# Fitting a helical minibinder to an ASCH domain-containing protein

How does a pair of helices hold on to a surface made mostly of loops and rich in lysine and arginine? That is the problem posed by this site on an ASCH domain-containing protein from the Terrabacteria group. Such side chains offer charged tips and greasy stems, but they are flexible and well solvated by water. Every structure and binding effect described here is a computational prediction, not a measurement.

Target: MKKEIFLSFRPEFFRPILYGIKKYEYRKRFCMEASTAYLYLSAPLQEVVGIMELGVPVKTRDIIDRYPQESIIHKRTQQCIDAGELFAIPIESLQLYKKPISISTIKQLEPSFHVPRCYSGIQKYKKIYAYLKKQEMYDVEFYNKHDTIYEDNFGMTCKEMELTPEFERKDAAYTNTAKYNMIRCGYVNKK

Starting binder, 65 residues: MSEEARQELIEDIEETIREIKIVIKLIREGEYEDAIEELKNLVMLLSLFLEELEEDLEERRRRGQ

Backbone model:
Amino acid sequence: MKKEIFLSFRPEFFRPILYGIKKYEYRKRFCMEASTAYLYLSAPLQEVVGIMELGVPVKTRDIIDRYPQESIIHKRTQQCIDAGELFAIPIESLQLYKKPISISTIKQLEPSFHVPRCYSGIQKYKKIYAYLKKQEMYDVEFYNKHDTIYEDNFGMTCKEMELTPEFERKDAAYTNTAKYNMIRCGYVNKK
Amino acid sequence: MSEEARQELIEDIEETIREIKIVIKLIREGEYEDAIEELKNLVMLLSLFLEELEEDLEERRRRGQ
Repeated sequence: MKKEIFLSFRPEFFRPILYGIKKYEYRKRFCMEASTAYLYLSAPLQEVVGIMELGVPVKTRDIIDRYPQESIIHKRTQQCIDAGELFAIPIESLQLYKKPISISTIKQLEPSFHVPRCYSGIQKYKKIYAYLKKQEMYDVEFYNKHDTIYEDNFGMTCKEMELTPEFERKDAAYTNTAKYNMIRCGYVNKK
Repeated sequence: MSEEARQELIEDIEETIREIKIVIKLIREGEYEDAIEELKNLVMLLSLFLEELEEDLEERRRRGQ
């Protein structure tokens, strides 16, 4: 049975995911198997917004030696390693809830629930799991094939992705959609 | 190891303490399949913590710290 997890992201990183531009998530610690991730966007949103299908992670240290030192993928992979991001997790698809599920609703179902720092198995929280599986969703936003590494994307930061022409086109196309408006406030930098 | 990396490691270990308590609860409730899956994940996380500390210790020995 495929692993199912609760996975937290900061809201400002969501648009590159929504638009299908971000091909990998980078984590210091992650499970070495494919997973279905219930995507939680942290404050100020504090909502589960959808489900990602994640591929088997690749270790960044296993990638760096495949590419010449002068290549952009080598440089970006070295930056990931230096930052302690030892796992690159393929983002294979995204599906959004028509109505995001607030942390308040989750805690009503399970008062002892704590949002994990990284990820946590969701099936042990029987009431939350059953509730999340029943909620109405849009069709899948995108599918990515990870037959080979996305060399121009690998190790790219969300800020770098936001400067690409593809991001600009997608951002314009999504503006004022129900999907965008539900999560729009979460991408505003509140530093 | 940087101060930020050290603090992050400590906080991650502290979270696994909470997850261990969940394993105990699952065993008491007879939810053995869930307990096994959670325990497998904890073993994997603990091995990553160990790896990080071992690498830091090895780096310090190379530099004479």

Each candidate carries one or more swaps in the binder and is compared with the template, the best design so far.

## 1. Positions 8, 9 and 11

Problem: Is complex formation predicted to be favoured or disfavoured by p.Glu8Leu + p.Leu9Phe + p.Glu11Asn?

Solution: Strongly disfavoured. In the template's first helix, Glu8 forms a salt bridge with target Lys28, Glu11 forms one with target Arg117, and Leu9 grazes target Arg29. The candidate has no reliable placement on the target. Removing acids from a basic patch is a plausible cause, but the swaps cannot be judged separately.

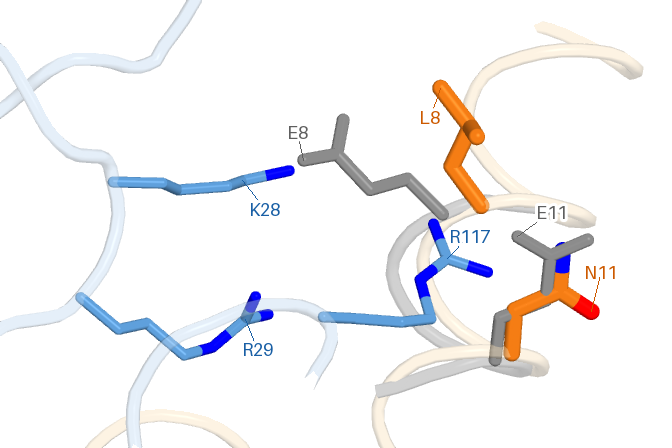
The swaps p.Glu8Leu and p.Glu11Asn near target Lys28, Arg29 and Arg117, with old side chains gray, new ones orange and target residues blue. In every panel, a dashed line is a polar contact in that particular model; the description keeps to bonds found in a majority of the models.

## 2. Positions 26, 48 and 55

Problem: Is the target expected to be bound less tightly after p.Leu26Ile + p.Leu48Ile + p.Glu55Tyr?

Solution: Yes, less tightly. The isoleucines keep the leucines' partners: target Lys124 for position 26, and target Arg29 and Phe87 for position 48. Tyr55 rests against target Arg61, where glutamate formed a salt bridge. Binder Glu52 also loses target Lys28, although binder Glu51 gains target Lys59. Either altered charge pairing or isoleucine's different shape could be responsible.

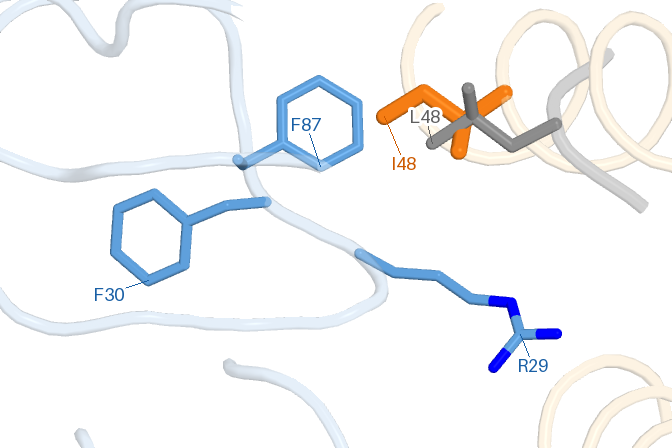
The swap p.Leu48Ile beside target Arg29, Phe30 and Phe87.

## 3. Position 11

Problem: Is p.Glu11Phe a gain, a loss or neutral for predicted binding?

Solution: A loss. Glu11 both lies against target Arg117 and pairs with its charge. Phenylalanine preserves only the packing. Aromatic rings can stack with arginine, but here that seems a poor substitute for a carboxylate.

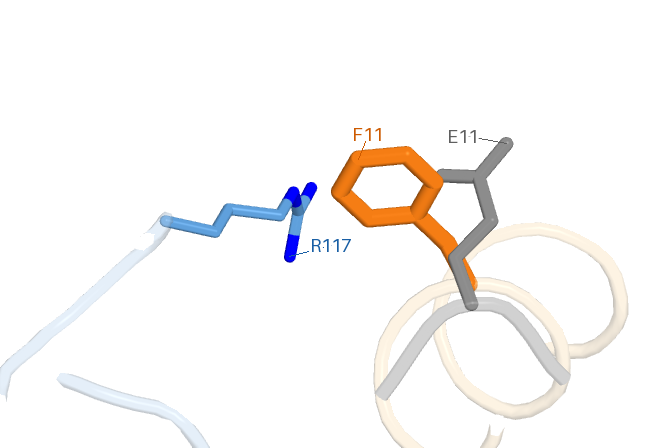
The swap p.Glu11Phe beside target Arg117.

## 4. Position 8

Problem: True or false: p.Glu8Gly would cost the binder some of its predicted binding.

Solution: True, binding is lost. The salt bridge to target Lys28 disappears, and Gly8 makes only glancing contact with target Arg117. The missing charge probably matters, and glycine may also loosen the first helix.

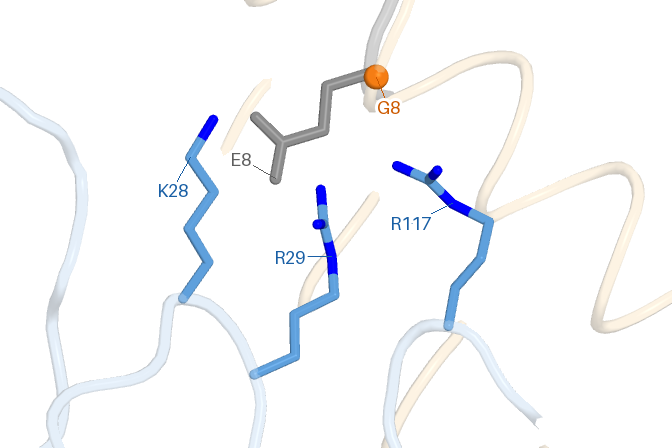
The swap p.Glu8Gly near target Lys28, Arg29 and Arg117.

## 5. Position 12

Problem: Would p.Asp12Glu help or hurt the modelled interaction?

Solution: Hurt. Asp12, on the first helix, bridges target Arg29 and Arg117. Glutamate lies along Arg29 and pairs with it alone. The charge is unchanged, so the longer side chain may simply fit poorly between these arginines.

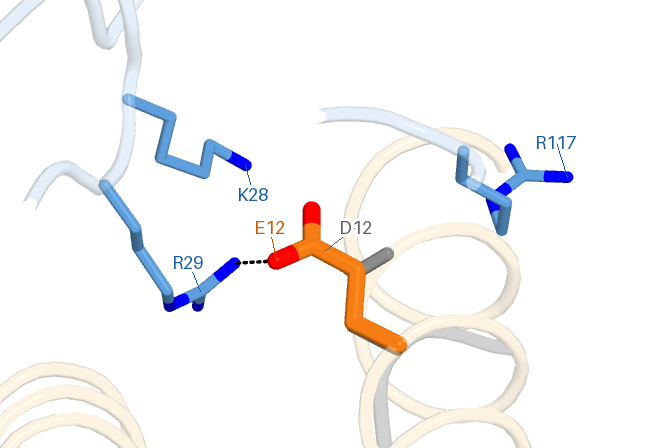
The swap p.Asp12Glu among target Lys28, Arg29 and Arg117.

## 6. Positions 8, 34 and 38

Problem: Does p.Glu8Tyr + p.Asp34Gln + p.Glu38Tyr make the binder less effective in the prediction?

Solution: Yes, much less effective. These acids, spread across both helices, pair with target Lys28, Lys126 and Lys124, respectively. With all of them neutralized, no dependable binding arrangement emerges. Lost attraction and the bulk of the tyrosines are both possible causes.

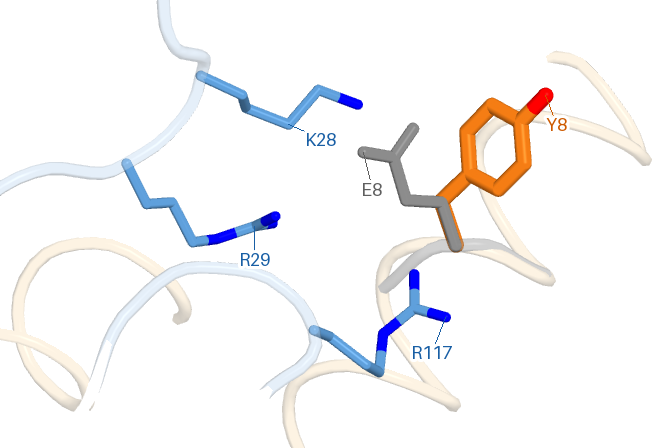
The swap p.Glu8Tyr, laid onto the template's pose, near target Lys28, Arg29 and Arg117.

## 7. Position 52

Problem: Is computed complex formation favoured or disfavoured by p.Glu52Asp?

Solution: Disfavoured. From the second helix, Glu52 reaches target Lys28 and Arg29. Aspartate, a methylene shorter, retains only Arg29. Reduced reach may contribute, as may aspartate's weaker preference for helices.

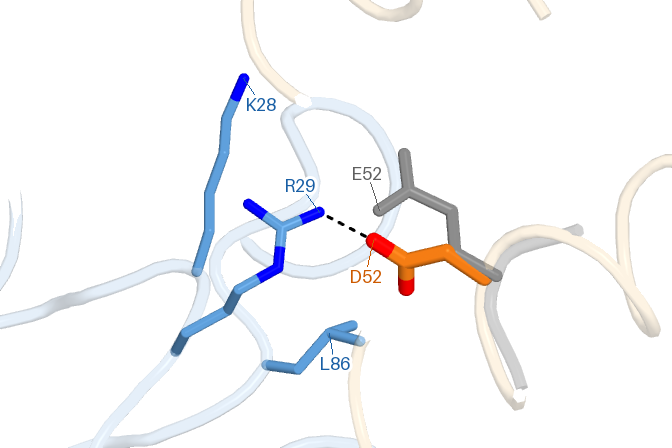
The swap p.Glu52Asp near target Lys28, Arg29 and Leu86.

## 8. Position 19

Problem: Will the target be bound less tightly, by prediction, after p.Glu19Gln?

Solution: Yes, less tightly. Glu19, on the first helix, forms a salt bridge with target Lys124, whereas glutamine merely brushes target Ser120. Since the side chains are nearly the same size, charge is the likely difference.

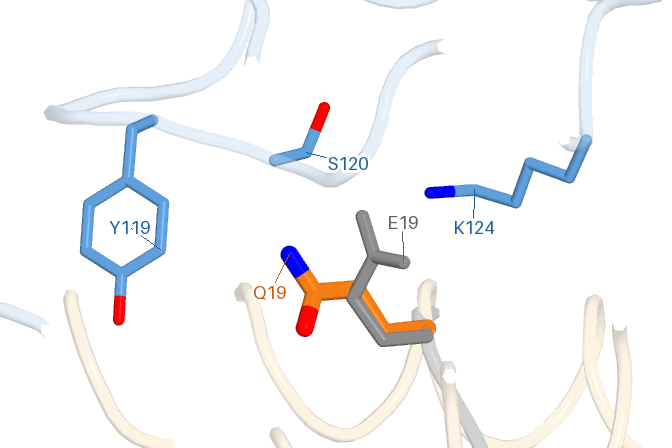
The swap p.Glu19Gln near target Tyr119, Ser120 and Lys124.

## 9. Positions 15, 26 and 44

Problem: Should p.Glu15Ile + p.Leu26Asp + p.Met44Leu be labelled gain, loss or neutral for expected binding?

Solution: A large loss. In the template, Glu15 nestles against target Pro116 and Arg117 and hydrogen-bonds to the latter's backbone. Leu26 touches target Lys124, and Met44 touches target Cys31. The candidate cannot be placed with confidence. An isoleucine side chain cannot supply that hydrogen bond, but the other swaps may share the blame.

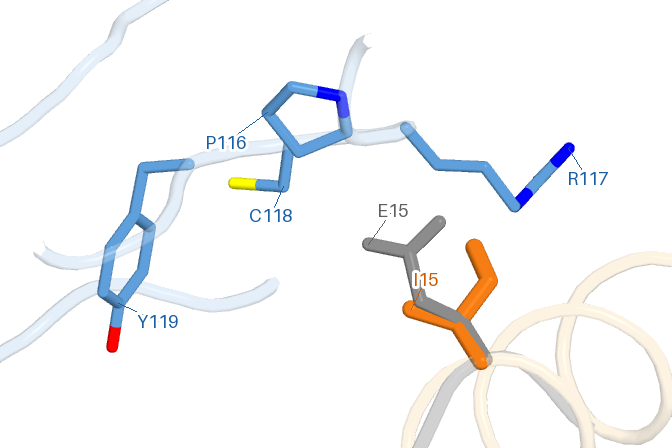
The swap p.Glu15Ile, laid onto the template's pose, beside target Pro116, Arg117, Cys118 and Tyr119.

## 10. Position 44

Problem: True or false: p.Met44Val is predicted to cost the binder some of its binding.

Solution: False; it gains binding. Valine contacts target Cys31, as methionine did, but its neighbours on the second helix rearrange. Binder Leu45 now meets target Cys118 and Tyr119, and binder Asn41 moves its hydrogen bond from target Tyr119 to Lys3. The compact side chain may let the helix settle more snugly. This candidate becomes the template.

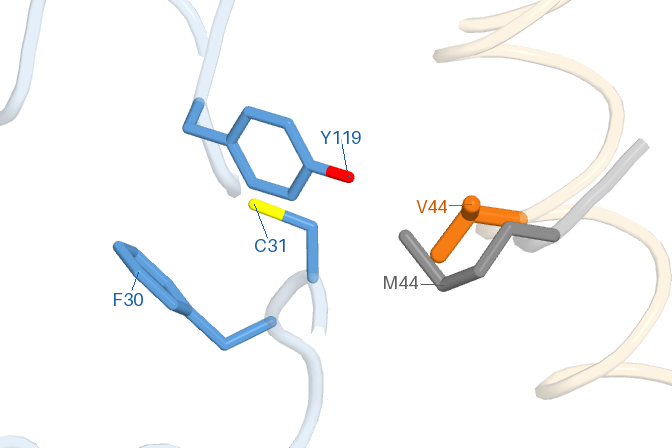
The swap p.Met44Val near target Phe30, Cys31 and Tyr119.

## 11. Positions 34, 45 and 48

Problem: Would p.Asp34His + p.Leu45Tyr + p.Leu48Tyr be expected to help or hurt the interaction?

Solution: Hurt, and badly. His34 touches target Lys126 without aspartate's salt bridge. Tyr45 gives up target Cys118 but hydrogen-bonds to the backbone of target Tyr119. Tyr48 keeps leucine's packing and bonds to the backbone of target Phe30. Meanwhile, binder Leu26 and Asn41 lose their packing on target Lys124 and Tyr119, respectively. The larger rings may disturb the fit despite their new hydrogen bonds, though no swap is tested alone.

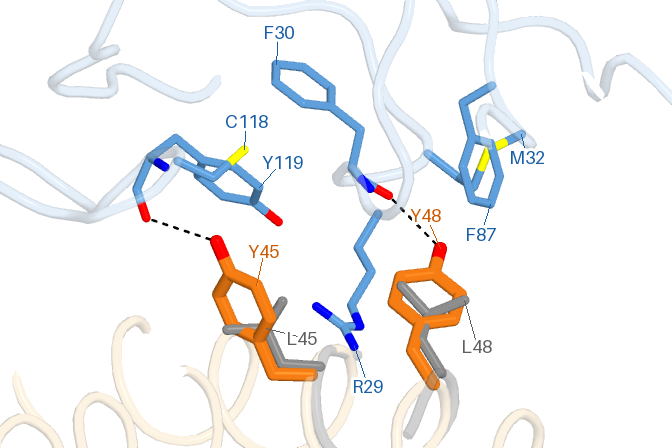
The swaps p.Leu48Tyr and p.Leu45Tyr among target Arg29, Phe30, Met32, Phe87, Cys118 and Tyr119.

## 12. Positions 34, 38 and 41

Problem: Does p.Asp34Asn + p.Glu38Asn + p.Asn41Asp leave the binder less effective at binding in the model?

Solution: No, more effective. On the second helix, Asn34 loses the salt bridge to target Lys126, which binder Glu31 takes up from its loop. Asn38 trades a salt bridge with target Lys124 for a hydrogen bond. Asp41 turns a hydrogen bond with target Lys3 into a salt bridge, replacing binder Glu37 as its partner. Binder Glu52 lets go of target Lys28, so that pairing is apparently not essential. Better placement of charge may explain the gain, but credit belongs to the whole set, which is carried into the template.

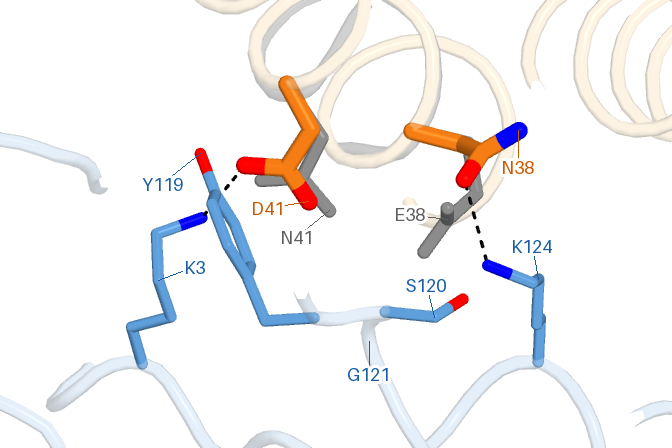
The swaps p.Asn41Asp and p.Glu38Asn near target Lys3, Tyr119, Ser120, Gly121 and Lys124.

## 13. Positions 8, 26 and 31

Problem: Does the prediction favour or disfavour complex formation after p.Glu8Arg + p.Leu26Tyr + p.Glu31Arg?

Solution: It strongly disfavours it. Salt bridges to target Lys28 and Lys126 vanish: Arg8 only skims target Val115 and Arg117, and Arg31 finds no lasting partner. Tyr26 scarcely meets target Lys124, against which leucine rested. The binder shifts, and its Glu11 and Asp12 lose target Arg117 and Arg29, respectively. Repulsion from the basic surface is a reasonable inference, though the tyrosine may contribute.

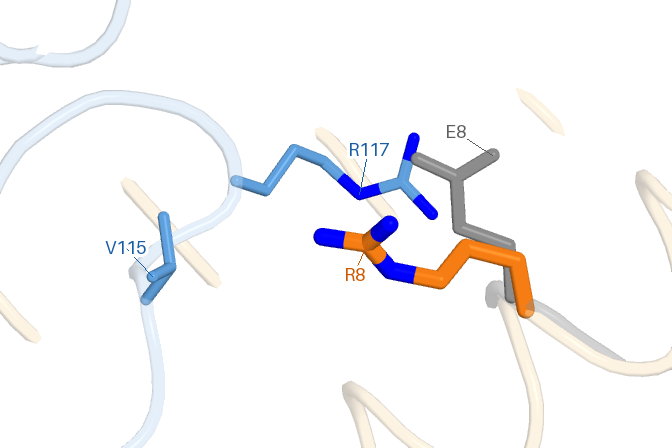
The swap p.Glu8Arg near target Val115 and Arg117, with the old binder laid onto the new pose.

## 14. Position 12

Problem: Is the target predicted to be held less tightly after p.Asp12Ala?

Solution: No, about equally tightly. Alanine gives up the salt bridges to target Arg29 and Arg117 and hardly reaches either. Binder Glu8 picks up Arg29, which may compensate. Given the earlier glutamate result, this position seems to tolerate lost charge better than added length, although the templates differ. The template keeps Asp12.

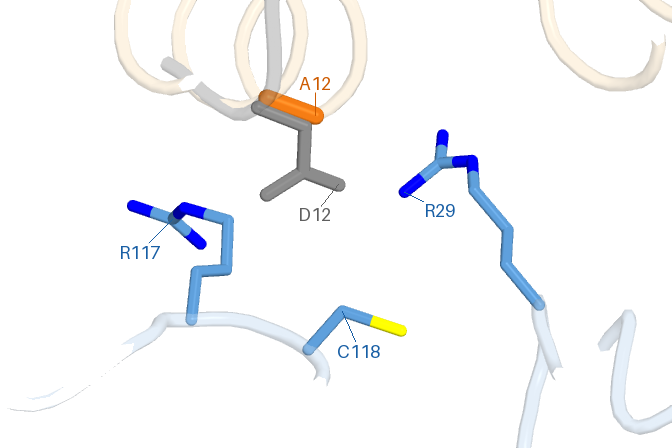
The swap p.Asp12Ala near target Arg29, Arg117 and Cys118.

## 15. Position 15

Problem: For computed binding, is p.Glu15Asp a gain, a loss or neutral?

Solution: A gain. Aspartate keeps the packing and backbone hydrogen bond with target Arg117 but no longer leans on target Pro116. Binder Leu45 exchanges contact with target Arg29 for Tyr119. A shorter, less flexible acid may hold the hydrogen bond at lower cost, though the contacts alone do not settle this. The swap joins the template.

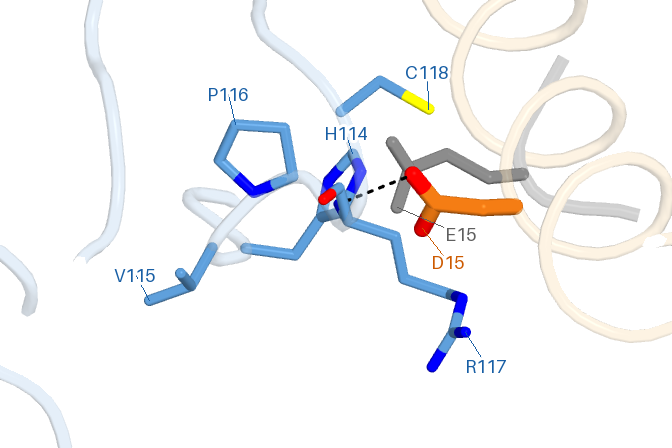
The swap p.Glu15Asp beside target His114, Val115, Pro116, Arg117 and Cys118.

## What this target wants from a binder

The best design overall is candidate 15, carrying p.Glu15Asp + p.Asp34Asn + p.Glu38Asn + p.Asn41Asp + p.Met44Val. It is predicted to bind far better than the starting design, with a confidently modelled interface.

Final binder: MSEEARQELIEDIEDTIREIKIVIKLIREGEYENAIENLKDLVVLLSLFLEELEEDLEERRRRGQ

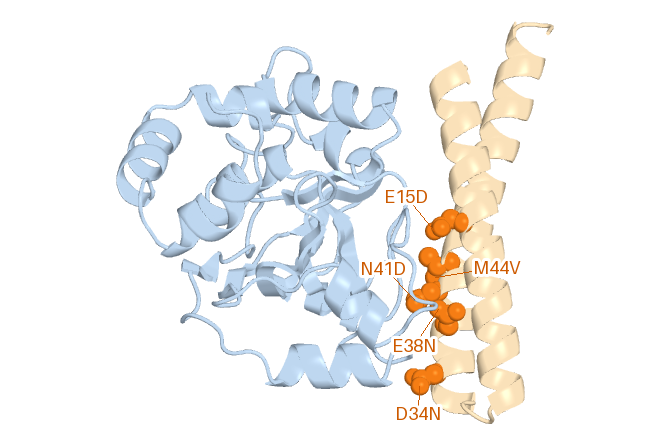
The final complex, with the target pale blue, the binder pale orange and side chains that differ from the start as orange spheres.

On the binder's first helix, the predictions favour well-placed acids: Glu8 for target Lys28, Glu11 for target Arg117 and Glu19 for target Lys124. Position 15 prefers aspartate to glutamate against the backbone of target Arg117, while position 12 accepts a small residue, aspartate or alanine.

On the second helix, they favour compact Val44 against target Cys31, and glutamate over aspartate at position 52, beside target Arg29. Asn34 and Asn38 by target Lys124, with Asp41 by target Lys3, are supported as a group. Binder Leu45 on target Cys118 and Tyr119, and binder Leu48 and Phe49 around target Arg29, supply nonpolar packing. Binder Glu31 and Glu55 pair with target Lys126 and Arg61, though none of these retained residues is tested alone.

The predictions argue against neutralizing binder positions 8, 11 or 19, or lengthening position 12. On the evidence of combined swaps, they also discourage arginines facing this basic surface and bulky rings in place of the interface leucines.